User: The target is a bacteriocin immunity protein from Ligilactobacillus: MTEEQEKLLDISIELGELANQADLYADLLDAYIMDLRRGEPTAQAYLIKLLPKLRDALSSHSKDLYKLSDTVCPED
The starting binder is an antibody Fv: VH: QVQLVQSGAEVKKPGASVKVSCKASGYTFTSYIIHWVRQAPGQGLEWMGWIDPEDDIINYAQKFQGRVTMTRDTSISTAYMELSRLRSDDTAVYYCARAGLSELKPPKGWMDYWGQGTLVTVSS VL: DIQMTQSPSSLSASVGDRVTITCRASQSISSFLNWYQQKPGKAPKLLIYAASKLQSGVPSRFSGSGSGTDFTLTISSLQPEDFATYYCQQSFRLSSTFGQGTKVEIK

This is the structural model for those sequences.
């Protein structure tokens, strides 16, 4: 396998990981919303705590995607 | 290296209380939830609850509500589980395990590192 | 609470066999299903997280599949060191639950 092919394979794997992480964040948020609707005692406090962490995770996710874009096309 | 080291085995009489400690190292203690899970001899895993060490938010399993108290001391990266009014069917190995609400990827929910377990024996 | 039901409760198999363990949730848990291995006298060890993702250091003969309510742990070629009890765990809700366990014995 060429050096170019290995690099593209690595990028493809990392893209798959990032996509899976986004899916898990969405499902996690759904779970907390359902706990809130069911009246779980700590659901509201925990959801409020989670939101800044999700914002920071999404920001980090965006930066990782930009790095991968630059890796694929470094002279754009 | 992530490590969770628990306090040693205990023998208690019915009606007493036990407090098990779980000292974390190798990671930012306040970035991960600590779960407590017990296992009676020859039986399966039973979830007891979790504590978020960052701000002391706690969720107890309904079965243990009123008998369990989960606390932490962030200055020594240590979580505690206290079970009161012990009875013989509380005889079990008690585990702490880490799961994250951290900025880490992937999201929280799985228990990726476990303490070695603490045997609590309740006998008259 | 979300109930987790494993089947079978125990099984015996030979080295090299393909082993399948199932876990069913009483309501949808999306992909928030995790698998643990526990050997006698030891703490549980995470094998699979998020239904299908292999934890670092776990042999590739272990795999997980499913979403929603029905999940499967597969060992493609059973090894002697795979003698253990296996647990599923839902991490979808704030109140987590474990399946009752599946004991795998080597013939």
């Amino acid at each position: 396998m060429t050096e170019e092919q290995e690099k593209l394979l690595d990028i493809s794997i990392e893209l798959g990981e990032l996509a899976n992480q986004a899916d898990l964040y969405a499902d996690l948020l759904d779970a907390y919303i359902m706990d809130l609707r069911r009246g779980e005692p700590t659901a509201q406090a925990y959801l409020i705590k989670l939101l800044p962490k999700l914002r920071d995770a999404l920001s980090s996710h965006s930066k990782d995607l930009y790095k991968l874009s630059d890796t694929v096309c470094p002279e754009d | 290296q992530v490590q969770l080291v628990q306090s040693g085995a205990e023998v208690k009489k019915p009606g007493a209380s036990v407090k098990v400690s779980c000292k974390a190292s190798g990671y930012t203690f306040t970035s991960y939830i600590i779960h407590w899970v017990r296992q009676a001899p020859g039986q399966g895993l039973e979830w007891m609850g979790w504590i978020d060490p960052e701000d002391d938010i706690i969720n107890y399993a309904q079965k243990f509500q009123g008998r369990v108290t989960m606390t932490r001391d962030t200055s020594i990266s240590t979580a505690y589980m206290e079970l009161s009014r012990l009875r013989s069917d509380d005889t079990a190995v008690y585990y702490c395990a880490r799961a994250g609400l951290s900025e880490l990827k992937p999201p929280k929910g799985w228990m990726d590192y476990w303490g070695q377990g603490t045997l609590v024996t309740v006998s008259s | 609470d979300i109930q987790m039901t494993q089947s079978p409760s125990s099984l015996s198999a030979s080295v090299g066999d393909r082993v399948t363990i199932t876990c069913r949730a009483s309501q949808s848990i999306s992909s928030f299903l995790n698998w643990y291995q526990q050997k006698p006298g030891k703490a549980p060890k995470l094998l699979i997280y998020a239904a299908s993702k292999l934890q670092s250091g776990v042999p590739s003969r272990f795999s997980g599949s499913g979403s929603g309510t029905d999940f499967t742990l597969t060992i493609s070629s059973l090894q002697p060191e795979d003698f253990a009890t296996y647990y599923c765990q839902q991490s979808f809700r704030l109140s987590s639950t474990f399946g009752q366990g599946t004991k795998v014995e080597i013939k």
Where does it sit?

Expert: On a mostly helical surface. The heavy chain meets target Y46 and K49, while the light chain covers the stretch from target L24 to D35. Numbering is sequential along each chain, with no antibody scheme. All structures and binding outcomes here are predictions from a modeled interface, not measurements.

User: Round 1 makes light-chain S30D, S31R, F92I and L94Y. Of the originals, S30 hydrogen-bonds to target D27, S31 has no stable partner, F92 touches target A31, and L94 meets target Y32, D35 and A43. Does this strengthen the hold?

Expert: No, predicted binding stays roughly where it was, so the start remains the running best. The variant cannot be placed reliably, leaving its contacts unknown.

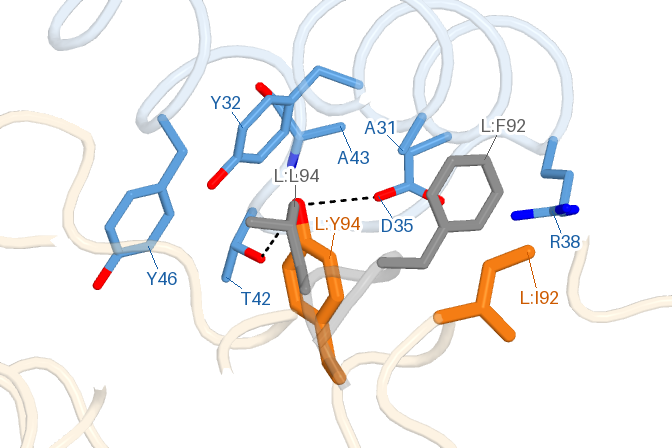
Light-chain L94Y and F92I near target A31, D35 and A43, with old side chains gray, new ones orange and target residues blue. The close-ups each come from a single predicted structure, whose polar contacts are dashed; the text follows the consensus of the predictions, so the two can differ.

User: Round 2 combines heavy-chain D55H and K108F with light-chain S30P and F32A. The originals contact target K49, Y32, D27 and the L24/D27/L28 patch, respectively. Do we lose affinity?

Expert: Yes, predicted affinity falls. The pose is uncertain, but giving up a salt bridge, a hydrogen bond and aromatic packing together may explain it.

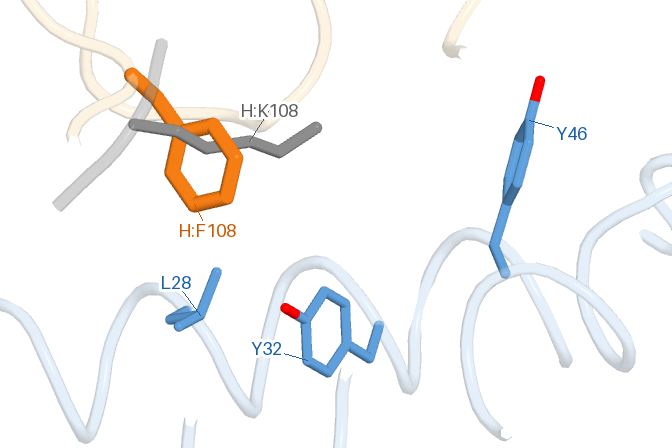
Heavy-chain K108F with target L28, Y32 and Y46.

User: Round 3 tries heavy-chain D52Y and light-chain F32M, replacing a salt bridge to target K49 and the ring against target L24, D27 and L28. Which way does binding move?

Expert: Downward: predicted binding deteriorates. No dependable pose emerges, though tyrosine's inability to balance the lysine's charge could contribute.

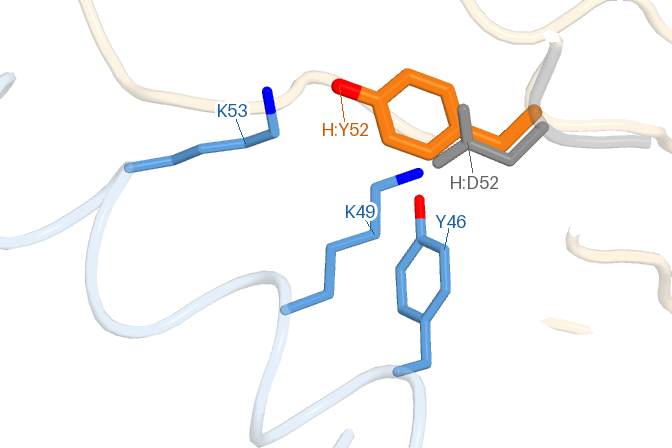
Heavy-chain D52Y, laid onto the earlier pose, near target K49.

User: Round 4 is light-chain F92Y, in CDR-L3, where phenylalanine rests on target A31. Where does it stand against the running best?

Expert: Ahead in predicted binding, so it carries forward. Tyrosine still rests on A31. Heavy-chain L104 gains target L54 and light-chain F32 gains target A31, while light-chain S30 loses target D27. The added hydroxyl earns the gain, perhaps by resettling neighboring loops, since it shows no bond of its own.

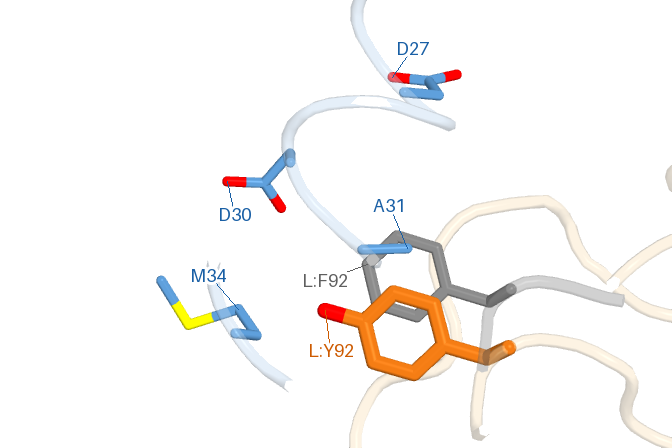
Light-chain F92Y among target D27, A31 and M34.

User: Round 5 makes heavy-chain D55I and P107H with light-chain F32H and R93G. The originals meet target K49, Y46, the D27/L28/A31 patch and R38, respectively. Does this reduce affinity?

Expert: Yes, the predicted drop is large, with no trustworthy pose. Removing an arginine beside target R38 should ease repulsion, but lost charge pairing and packing may outweigh that.

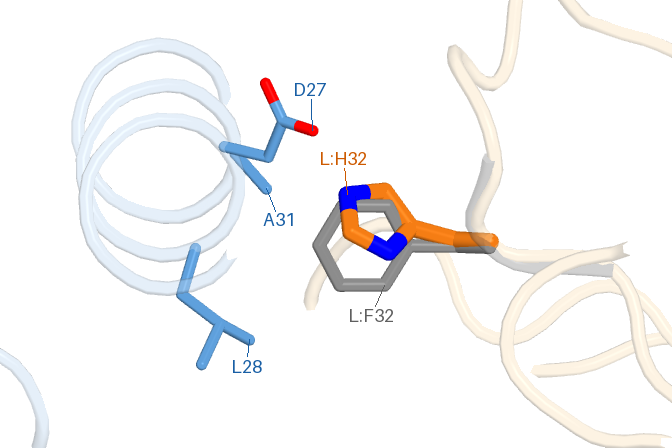
Light-chain F32H, laid onto the earlier pose, with target D27, L28 and A31.

User: Round 6 pairs heavy-chain E103Y, where glutamate grazes target Q21 and K53, with light-chain L94F, where leucine contacts target D35, E40 and A43. Is the effect positive, negative or null?

Expert: About null in the prediction, so neither is kept. The tyrosine lies against target K53, and the phenylalanine spreads across target Y32, E40, T42, A43 and Y46. Heavy-chain E54 loses its salt bridge to target K49, however, so gains and losses may cancel.

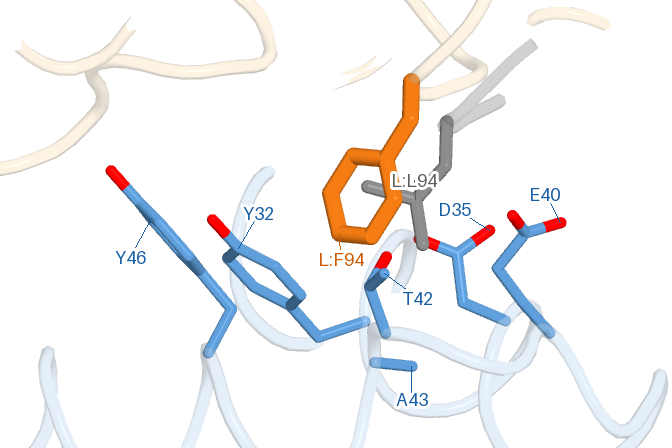
Light-chain L94F among target Y32, T42 and Y46.

User: Round 7 tries heavy-chain I33K and light-chain Y92R, whose originals brush target Y46 and rest on target A31. Does this strengthen the hold?

Expert: No, predicted binding gets much weaker. The placement is unreliable, but both mutations bring charge toward largely nonpolar surfaces, where shedding water would be costly.

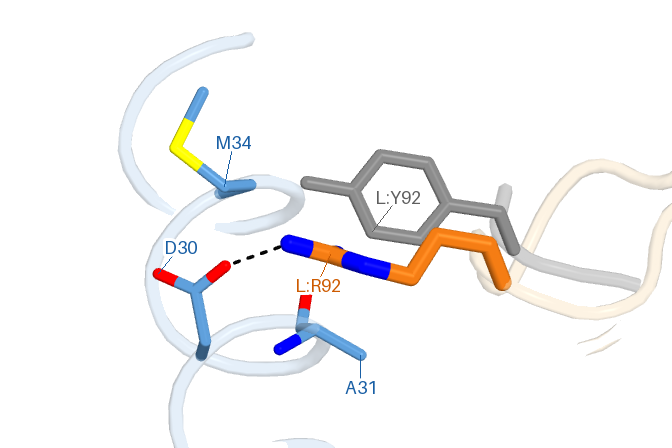
Light-chain Y92R near target D30, A31 and M34.

User: Round 8 makes heavy-chain I57L and S102G. The CDR-H2 isoleucine touches target T42 and Y46, and the serine has no lasting contact. Do we lose affinity?

Expert: No, we gain predicted affinity, and both carry forward. Leucine lies against target A45 and Y46, glycine stays clear, and heavy-chain E54 switches from target K49 to K53. Leucine branches farther from the backbone and may fit this helix better, though either mutation could be responsible.

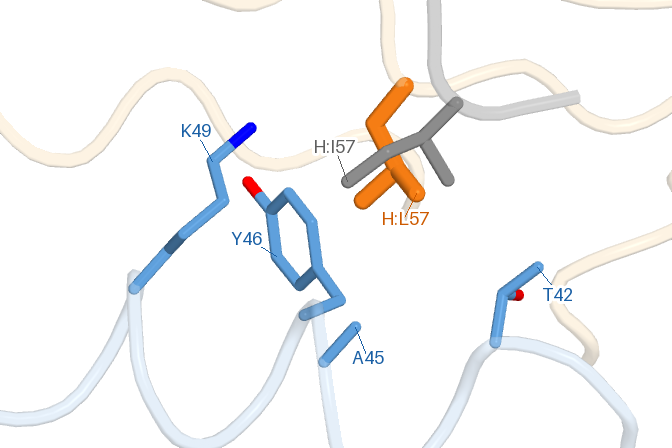
Heavy-chain I57L beside target T42, A45 and Y46.

User: Round 9 combines heavy-chain D52Q, L101K and K108R with light-chain Y92R. The originals contact target K49, L24, the L28/A31/Y32/D35 stretch and A31, respectively. Which way does binding move?

Expert: Downward in the prediction, with a different pose. Heavy-chain R108 pairs with target E17 and light-chain R92 with target D23, while heavy-chain Q52 only grazes target K53 and heavy-chain K101 finds no partner. The new salt bridges apparently cannot replace the original contacts.

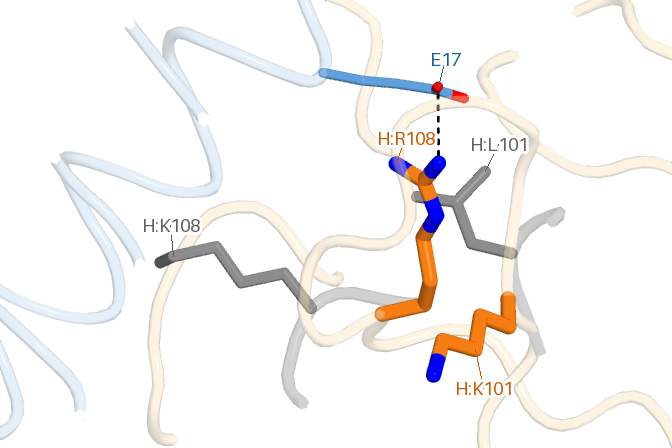
Heavy-chain K108R and L101K near target E17, with the old binder laid onto the new pose.

User: Round 10 makes heavy-chain K105G, G109H and M111L with light-chain L94I. Among those CDR-H3 originals, only the lysine even brushes the target, at Y46. The light-chain leucine meets target D35, T42 and A43. Where does this stand?

Expert: Ahead of the running best in predicted binding, and all four stay. The pose shifts: heavy-chain H109 hydrogen-bonds to target Y46, while light-chain I94 touches target E40, T42 and Y46 and bonds through its backbone to target D35. Heavy-chain I58 and N59 engage target T42, and heavy-chain E54 returns to target K49. This network plausibly helps, but no mutation is isolated.

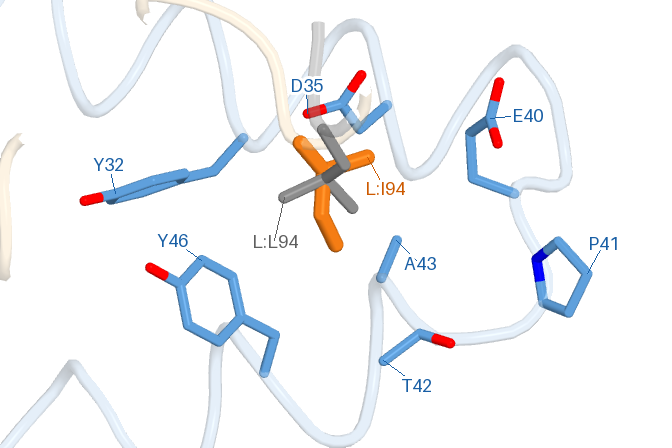
Light-chain L94I among target D35, E40, T42 and Y46.

User: Round 11 tries heavy-chain E103D and G105T, at positions with little target contact, plus light-chain Y92F and R93S. The tyrosine now hydrogen-bonds to target D27's backbone, and the arginine pairs with target D35. Does this reduce affinity?

Expert: Yes, predicted affinity declines. Phenylalanine keeps target A31 and M34 but lacks the bonding hydroxyl, and serine offers target D35 only a hydrogen bond. Those losses are likely contributors, and the first agrees with round 4.

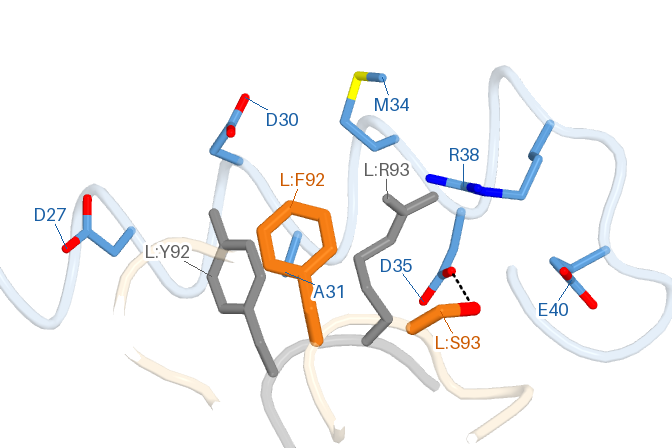
Light-chain Y92F and R93S near target D27, M34 and D35.

User: Round 12 pairs heavy-chain P107L, where proline sits against target L50 and K53, with light-chain S30N, where serine hydrogen-bonds to target D27. Is the effect positive, negative or null?

Expert: Strongly negative, as modeled. Leucine only skims target L28, asparagine bonds to target D30 instead, and heavy-chain L104 and P106 lose target A57 and L50. Proline's rigidity may be what holds CDR-H3 against that helix.

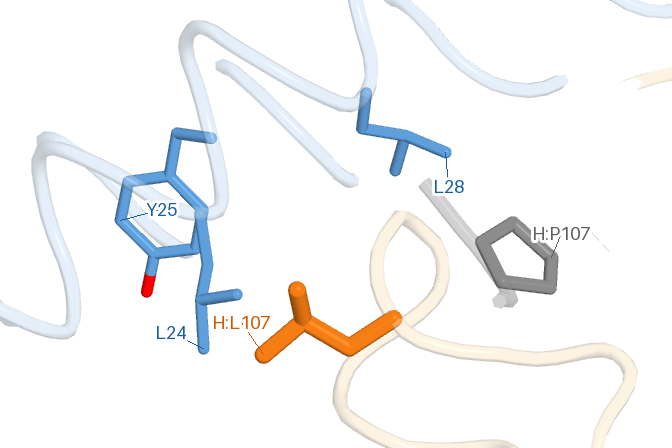
Heavy-chain P107L near target L24, Y25 and L28, with the old binder laid onto the new pose.

User: Round 13 makes heavy-chain L101G, where leucine now lacks a stable partner, and light-chain F32V, where phenylalanine covers target L24 and L28. Does this strengthen the hold?

Expert: Yes, predicted binding strengthens, and both carry forward. Glycine makes no steady contact and valine only brushes those leucines, but heavy-chain K108 gains target L28. Trimming bulk may let CDR-H3 settle, though the contacts explain little.

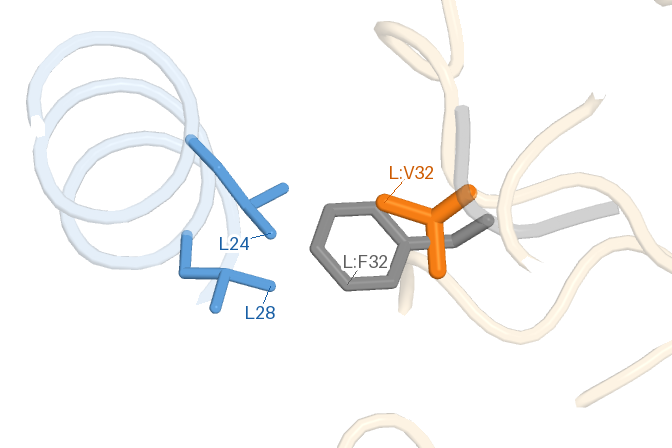
Light-chain F32V beside target L24 and L28.

User: Round 14 combines heavy-chain D52E and L104R with light-chain S30G and S31T. The originals contact target K49, the A57/S60 pair, D27 and, faintly, L24, respectively. Do we lose affinity?

Expert: Yes, predicted affinity falls sharply. Glutamate keeps target K49, arginine pairs with target D64, and threonine makes a backbone hydrogen bond with target D27. Yet light-chain positions 30 and 92 lose their bonds to target D27, and heavy-chain L57 and N59 leave target T42, which may cost more.

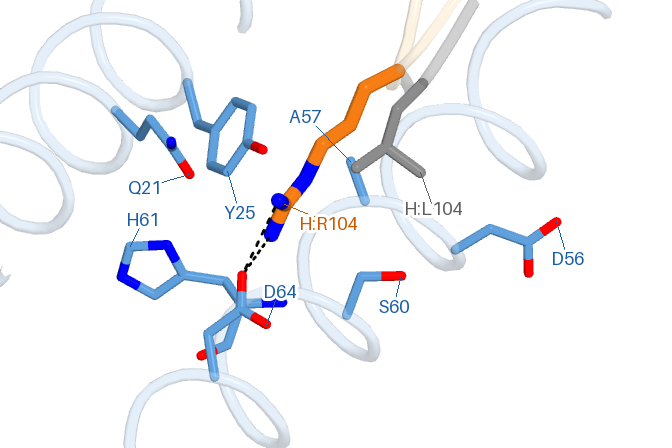
Heavy-chain L104R near target A57, S60 and D64.

User: Round 15 tries heavy-chain L57Y and G102W with light-chain R93Q and I94N. The leucine and isoleucine both touch target T42 and Y46, the glycine grazes target K53, and the arginine pairs with target D35. Which way does binding move?

Expert: Steeply downward in the prediction, with no reliable pose. Larger rings may crowd the interface, while the amides give up charge and nonpolar surface.

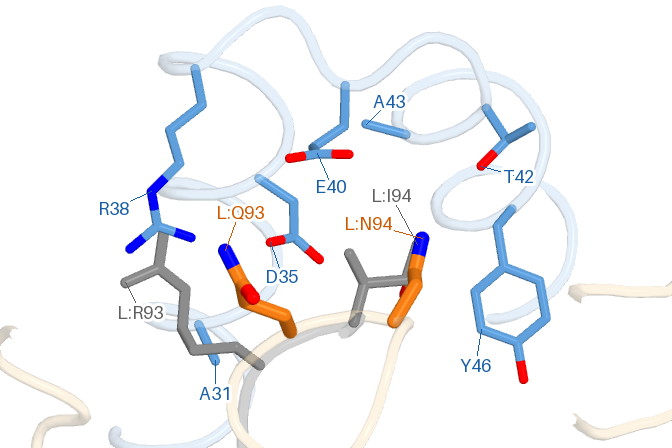
Light-chain I94N and R93Q near target D35, T42 and Y46.

User: Round 16 makes heavy-chain W50I, L57W and H109I, whose originals all contact target Y46, plus light-chain R93Y, replacing target D35's salt-bridge partner. Where does this stand?

Expert: Far behind the running best in predicted binding. The pose is unresolved, but rebuilding so much around target Y46 while removing a salt bridge is a plausible cause.

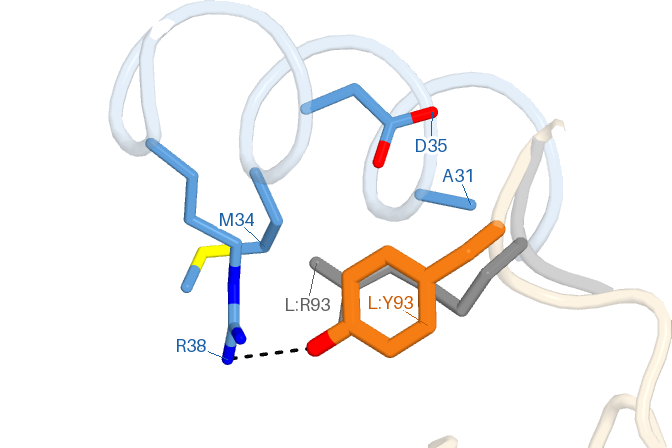
Light-chain R93Y near target M34, D35 and R38.

User: Round 17 reverts heavy-chain H109G and light-chain I94L. The histidine hydrogen-bonds to target Y46, and the isoleucine touches target D35, E40, T42 and Y46. Does this reduce affinity?

Expert: Yes, greatly, by prediction. The pose shifts, glycine makes no lasting contact, and leucine keeps only target D35 while adding A43. Heavy-chain I58 and N59 release target T42. This suggests that one or both replaced residues support round 10's network.

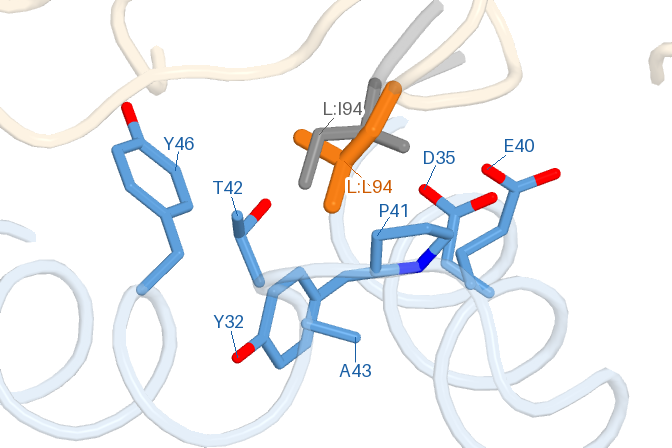
Light-chain I94L among target D35, T42, A43 and Y46.

User: Round 18 combines heavy-chain L57I with light-chain S30R, V32W and I94L. The leucine and isoleucine share target T42 and Y46, the serine bonds to target D27, and the valine skims target L24 and L28. Is the effect positive, negative or null?

Expert: Markedly negative in the prediction. Arginine pairs with target D27 and D30, and tryptophan covers target L24 and L28 and bonds to D27. However, heavy-chain position 57 and light-chain position 94 both leave target T42, and light-chain Y92 loses its hydrogen bond. The bulkier residues may displace better contacts.

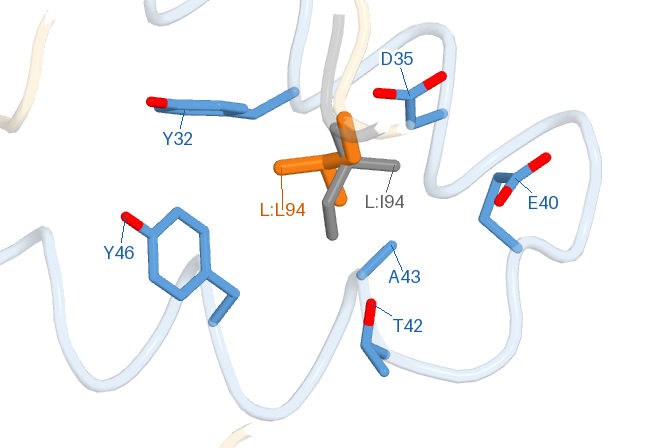
Light-chain I94L near target E40, T42, A43 and Y46.

User: Which design is best overall?

Expert: Round 13's, predicted to bind far better than the start, with a confidently modeled interface. It carries heavy-chain I57L, L101G, S102G, K105G, G109H and M111L, and light-chain F32V, F92Y and L94I.
Its sequence is: VH: QVQLVQSGAEVKKPGASVKVSCKASGYTFTSYIIHWVRQAPGQGLEWMGWIDPEDDLINYAQKFQGRVTMTRDTSISTAYMELSRLRSDDTAVYYCARAGGGELGPPKHWLDYWGQGTLVTVSS VL: DIQMTQSPSSLSASVGDRVTITCRASQSISSVLNWYQQKPGKAPKLLIYAASKLQSGVPSRFSGSGSGTDFTLTISSLQPEDFATYYCQQSYRISSTFGQGTKVEIK

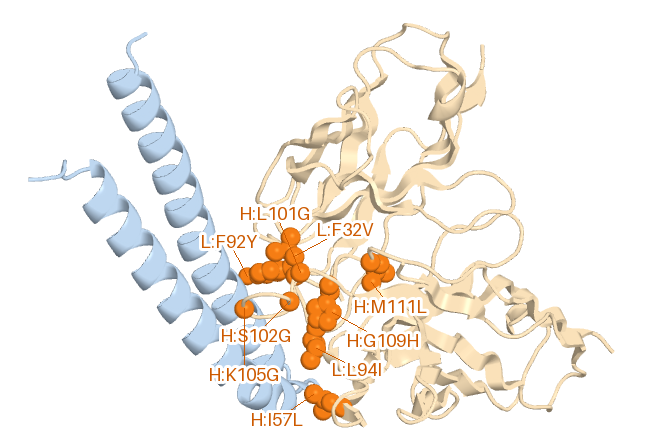
The final complex, with the target pale blue, the binder pale orange and changed side chains as orange spheres.

User: What does this target want from a binder?

Expert: The predictions favor surrounding target Y46 with aromatic heavy-chain W50, hydrogen-bonding heavy-chain H109, and aliphatic heavy-chain L57 and light-chain I94, the last two also covering target T42. They favor acidic heavy-chain D52, E54 and D55 facing target K49, and nonpolar heavy-chain L104, P106 and P107 along the helix bearing target L50 and A57.

Target D27 suits hydroxyls from light-chain S30 and Y92, the latter being the only gain isolated to one mutation. Target D35 suits positively charged light-chain R93, despite nearby target R38. Small residues do well at light-chain 32 and heavy-chain 101, 102 and 105.

Most evidence comes from grouped mutations, but the predictions argue against arginine at light-chain 92, large rings at heavy-chain 57, removing the acids facing target K49, and adding salt bridges at the expense of contacts around target T42 and Y46.